Scientist: The target is a DUF1707 domain-containing protein: MSLEQPPPARRASDNDRERAASLVQEAHGDGRLDFQELDERLTQVYAAKTEVELRAATADLVPAEPAGAAEAVIRVKHSSQVRQGAWRVPERVVALAEHSSVKLDFTDALVRRPEVRVDASLKHSSITIVVPAGWVVNLDEVDLVGSSSANKTGAGAPDGVRLVVSGQAKYSSVVVRHPRKRRWWWPWYSK

The starting minibinder is: DYEEVKEEVEKRFEELMAQGGSKEDLVNLFSEIMEDLEDNGYDPATVQAAVDIFYNFIQKADQ

Backbone model:
């Protein structure tokens, strides 16, 4: 039975614990947890050493009705940024990119509102937004100057989350798509 | 590896320019390259190299 040791899980930061504690407290405030459950969950959160342990303590509490920040700002210059996994999505995400790439992957994201806004200000940059099936995507509010935009998503569901992208793109690429299957056929890599 | 991707990206842009590609063609190629690199998990430095290469070519086409 010696083959059951998993790879080490990523260790939880103090910020990770604070975020998890907030989820638990929100669930108590809106009635999903009573006092005993709140105490038990907070104890689990503060004892957790890894992200996996934190996720286990909060997995059934998502989405809580949020009281989080109204916006998140991503400022990148000559850099690349990726947001993915179970990240908490505020009402608005602002992406300011120059000579950069930004990827916002909502596949496993913690989305608590029926609408997510992404305000993009792009110069010689790329933004890729990945959304689950059923989301309703609107790219009509992006001003394009020497740029391209593509909505590669399928039909939205009547009660799907609305993604509204706005802002300005100059010599930039804006793409919204669904998660893809693994891609192993990069042309020169396969040789 | 980083150098191989960088060289291939440069080659693709050079070929597009040699074929008379427009700024719109460059942006479309850039978009394809970005999706491929990000989907295949290349590190940020490699992704940034593709952005830098795109910038150099778009500047040429802008003139």

Every structure and outcome here is a computed prediction, not a laboratory measurement.

Should I expect P44H/V51Y/I58W in the binder to leave binding intact, or change it?

Colleague: Predicted binding changes greatly for the worse. On the binder's third helix, V51 originally rests against target H99 and S100, I58 meets target Y171, and P44 grazes target S80. The candidate has no reliable placement. Larger rings may crowd this face, but no single substitution can be blamed. The start remains the incumbent.

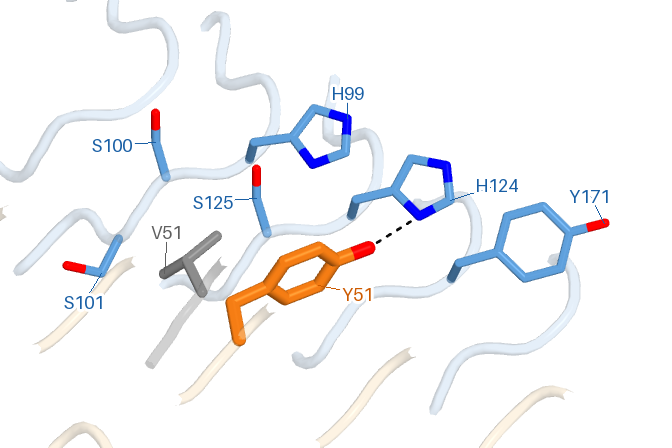
Binder V51Y near target H99, S100 and H124, with the old side chain gray, the new one orange and target residues blue. Only one of the repeated predictions is pictured each time, with dashes for its possible hydrogen bonds; the text goes by what most predictions agree on, which may be fewer bonds.

Scientist: For I58F, which way does binding move?

Colleague: Upward: predicted binding improves. Isoleucine touches only target Y171, while phenylalanine reaches both H124 and Y171. A flat ring plausibly suits that aromatic pair, even though binder K23 and F54 stop packing against Y171. I58F carries forward.

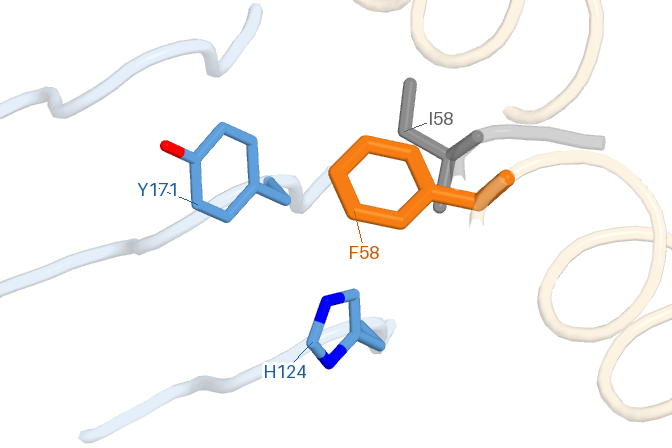
Binder I58F beside target H124 and Y171.

Scientist: Is Y42M an upgrade over the incumbent?

Colleague: No, it's predicted to be a sideways move. Neither side chain at this binder loop position holds a steady target contact, though binder E8 loses its contact with target W186. Y42 stays.

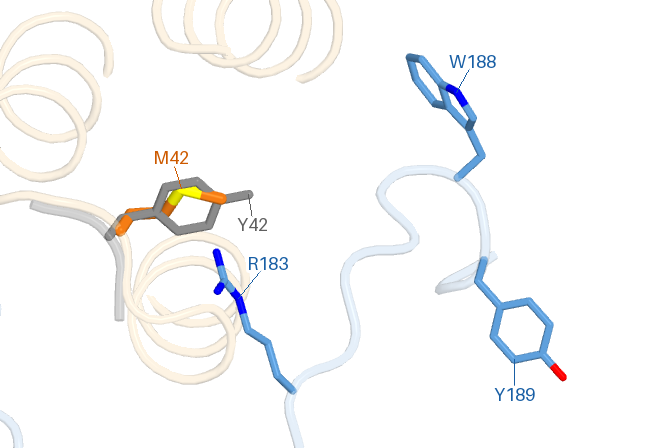
Binder Y42M with target R183, W188 and Y189.

Scientist: Does N40A/V47L/V51D cost us anything?

Colleague: Yes, a great deal of predicted binding, so it is dropped. In the incumbent, binder N40 makes a backbone hydrogen bond to target R182, and binder V47 skims target S80 and S101. The candidate cannot be placed confidently. Burying aspartate's charge where V51 meets target H99 and S100 is a plausible cause, though not an isolated one.

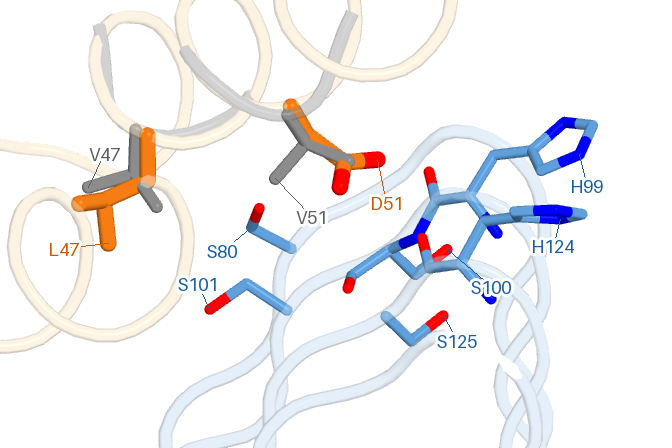
Binder V51D/V47L laid onto the earlier pose, near target S80, H99, S100 and S101.

Scientist: Would N28D/D36N/V51A leave binding intact?

Colleague: No, modelled binding is far worse, with no dependable arrangement, and the incumbent stands. Binder N28 and D36 only brush target S148 and W186, respectively, so suspicion falls on the shortened V51. Tyrosine, aspartate and alanine there all accompany large losses, suggesting a need for valine's size and nonpolar character.

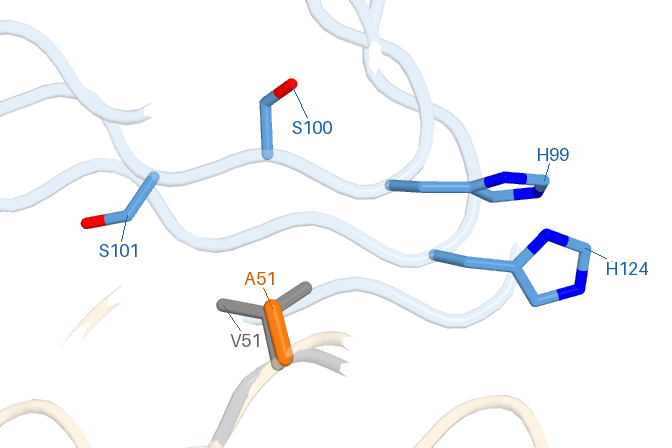
Binder V51A laid onto the earlier pose, near target H99 and S100.

Scientist: What direction does binding take with V5P/E32V/N40A?

Colleague: Upward, in the prediction. Binder A40 trades the backbone bond to target R182 for packing against W186, whose ring suits a methyl group. Binder P5 just grazes target Y189, and position 32 still has no steady partner. Elsewhere, binder Y2, R12 and E38 gain packing with target Y189, W188 and T128, respectively, while binder E8 leaves W186. All three substitutions carry forward, with the credit unresolved.

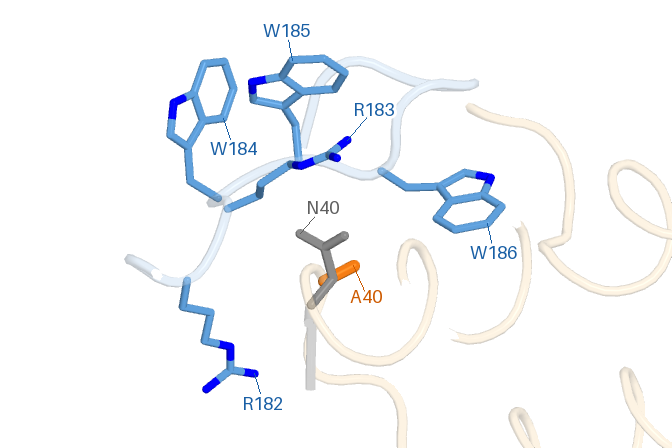
Binder N40A with target R182 through W186.

Scientist: Does D39Q count as an upgrade?

Colleague: No, expected binding is about level, so D39 stays. Its salt bridges to target R180 and R183 give way to glutamine lying against both, and the backbone hydrogen bond to R183 survives. Binder Y2 and E38 lose some packing. The negative charge appears dispensable here.

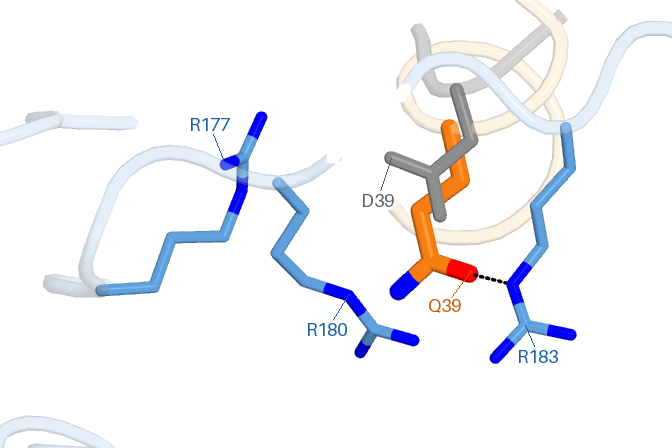
Binder D39Q with target R177, R180 and R183.

Scientist: Is there a cost to P5Y/S31Q/M34S?

Colleague: Yes, a large predicted loss, and none is kept. On the incumbent's second helix, S31 hydrogen-bonds to target S173 and M34 lies against target S126, whereas P5 is peripheral. Glutamine may be too long for that bond and serine too short for that packing, but the candidate gives no trustworthy complex to inspect.

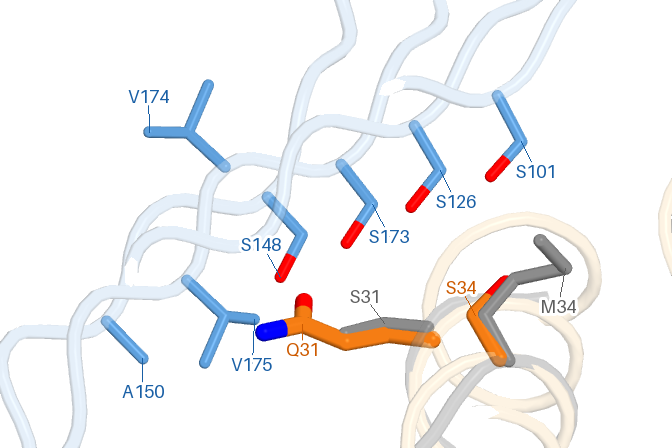
Binder S31Q/M34S laid onto the earlier pose, near target S126 and S173.

Scientist: Should I expect M34W/E38Y/A40Y to change binding?

Colleague: Yes, the prediction is much worse, with no settled binding position, so the incumbent holds. Bulky rings replace the binder's M34 at target S126, A40 at target W186, and E38, which hydrogen-bonds to target T128 and pairs with R177. Crowding and lost polar bonds could both contribute.

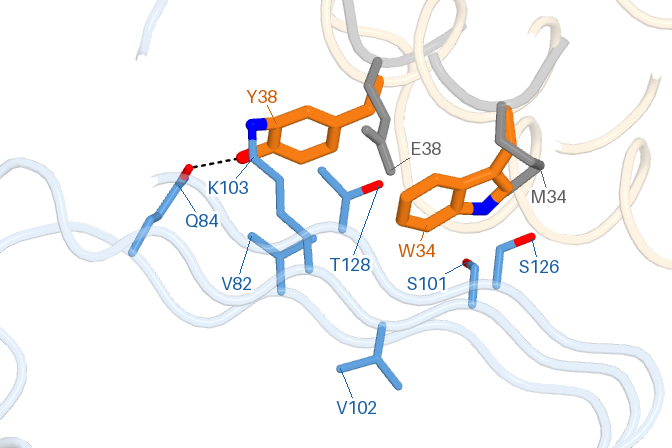
Binder M34W/E38Y near target K103, S126 and T128.

Scientist: Which way does E35Q/V47L move binding?

Colleague: Upward: computed binding improves, and both carry forward. Binder position 35 exchanges a salt bridge with target K152 for hydrogen bonds to T128 and R177, still resting on V175. An amide both donates and accepts hydrogen bonds, which may suit this patch. Binder L47, like valine, only skims target S80 and S101. Binder V27 also gains target S172, while binder R12 loses target W188.

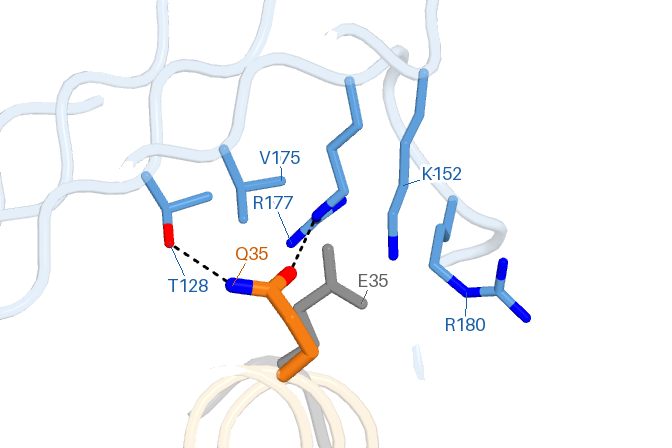
Binder E35Q with target T128, K152, V175 and R177.

Scientist: Is G41Y/Q48N an upgrade?

Colleague: No, it's a steep predicted downgrade and is dropped. Binder Q48 hydrogen-bonds to the target backbone at S79, S80 and H99, and to the S80 side chain. The shorter asparagine keeps only the S80 bonds and loses packing with target H78. Binder Y41 gains target R182, but binder Q35 loses its bond to target T128, and binder E38 its bridge to target R177. Either substitution could contribute.

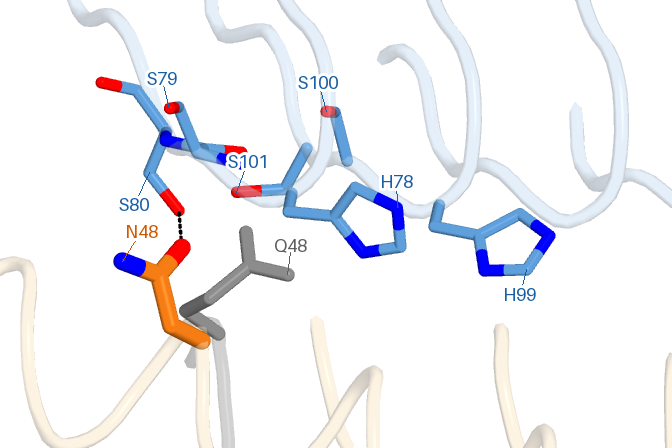
Binder Q48N with target H78, S79, S80 and H99.

Scientist: Does Q48V cost us anything?

Colleague: Yes, predicted binding weakens. Valine sits against target H78, S79 and S80 but makes none of glutamine's hydrogen bonds. As a lone substitution, it suggests that packing cannot replace those bonds. Q48 stays.

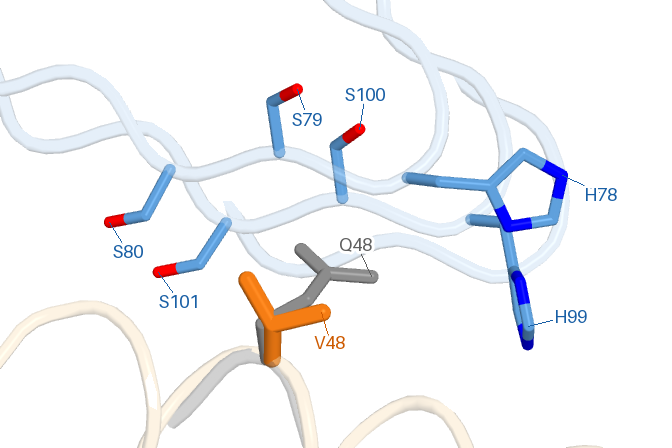
Binder Q48V with target H78, S79, S80 and H99.

Scientist: Will M17L/Y42E leave binding intact, or change it?

Colleague: It's expected to stay intact. Neither binder position steadily touches the target before or after, and binder V27 losing target S172 makes little apparent difference. The incumbent is retained.

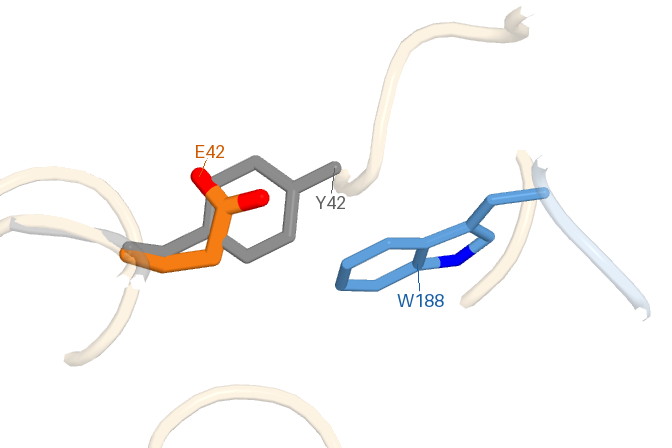
Binder Y42E near target W188, with the old binder laid onto the new pose.

Scientist: For P5V/Q35E/A49M, what's the direction?

Colleague: Downward: modelled binding deteriorates, so none is kept. Binder E35 forms salt bridges with target K152 and R180 but gives up the bonds to T128 and R177, and binder E38 loses its R177 bridge. Binder V5 gains target W185, while position 49 remains out of contact. Together with the earlier gain, this points toward glutamine at 35, though neither comparison isolates it.

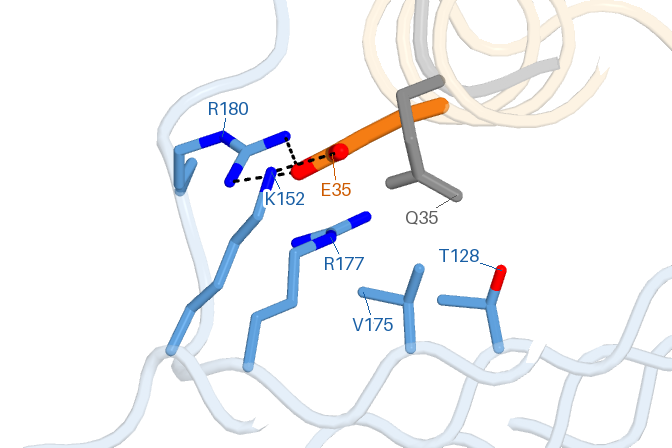
Binder Q35E with target T128, K152, R177 and R180.

Scientist: Is E38V/D39S/F58I an upgrade over the incumbent?

Colleague: No, it's a large predicted downgrade and is discarded. Binder V38 touches target K103 but cannot hydrogen-bond to T128 or pair with R177. Binder S39 loses the bridge to target R180, and binder I58 keeps target H124 but not Y171. Three sites lose interactions together, and new packing by binder V9 and K23 apparently cannot compensate.

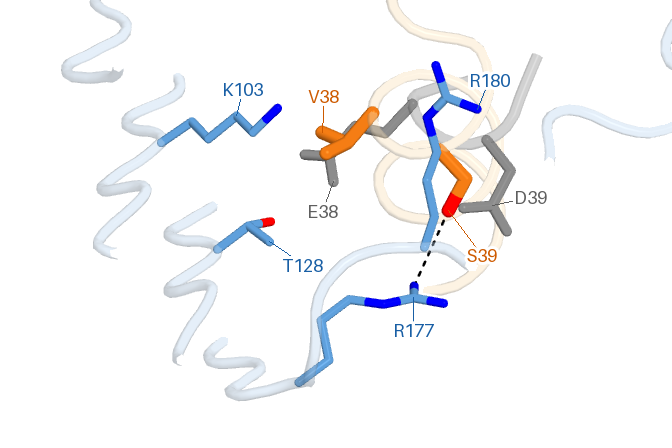
Binder D39S/E38V with target K103, T128, R177 and R180.

Scientist: Does E24Q/D36E/E38Q cost any binding?

Colleague: No, it gains predicted binding, and all three are kept. Two previously unengaged binder positions join in: Q24 hydrogen-bonds to the backbone of target S147, and the longer E36 reaches target W186. Binder Q38 keeps its hold on target T128 and replaces the R177 salt bridge with a hydrogen bond. Their separate contributions are unknown.

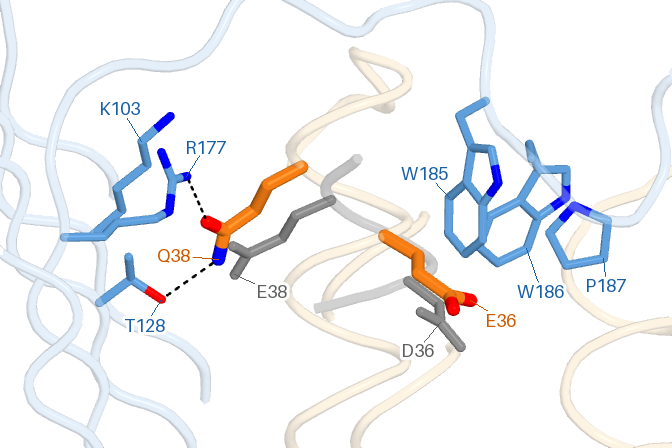
Binder E38Q/D36E with target T128, R177 and W186.

Scientist: Which design is best overall?

Colleague: The one carrying V5P/E24Q/E32V/E35Q/D36E/E38Q/N40A/V47L/I58F, predicted to bind far better than the start, with a confidently modelled interface: DYEEPKEEVEKRFEELMAQGGSKQDLVNLFSVIMQELQDAGYDPATLQAAVDIFYNFFQKADQ

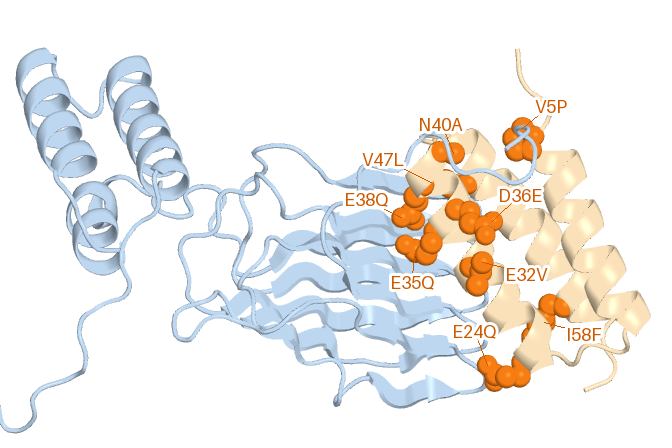
The final complex, with the target pale blue, the binder pale orange and side chains that differ from the start as orange spheres.

Scientist: What does this target want from a binder?

Colleague: On the binder's third helix, the predictions favor phenylalanine at 58 against target H124 and Y171, and glutamine at 48 to reach the target backbone. Single substitutions support both. Compact, nonpolar V51 seems suited to target H99 and S100.

On the second helix, where the evidence is mostly from combined substitutions, they favor small, polar S31 at target S173, flexible M34 at target S126, and long hydrogen-bonding side chains, Q35 and Q38, at target T128 and R177. Binder E36 and A40 add packing against target W186, and binder Q24 adds a backbone bond. Target arginines need not have acidic partners, since glutamine also serves.

The predictions argue against shortening 48, removing the polar group at 38, or sharply changing size or polarity at 34 and 51, and they show little to gain at 17 or 42.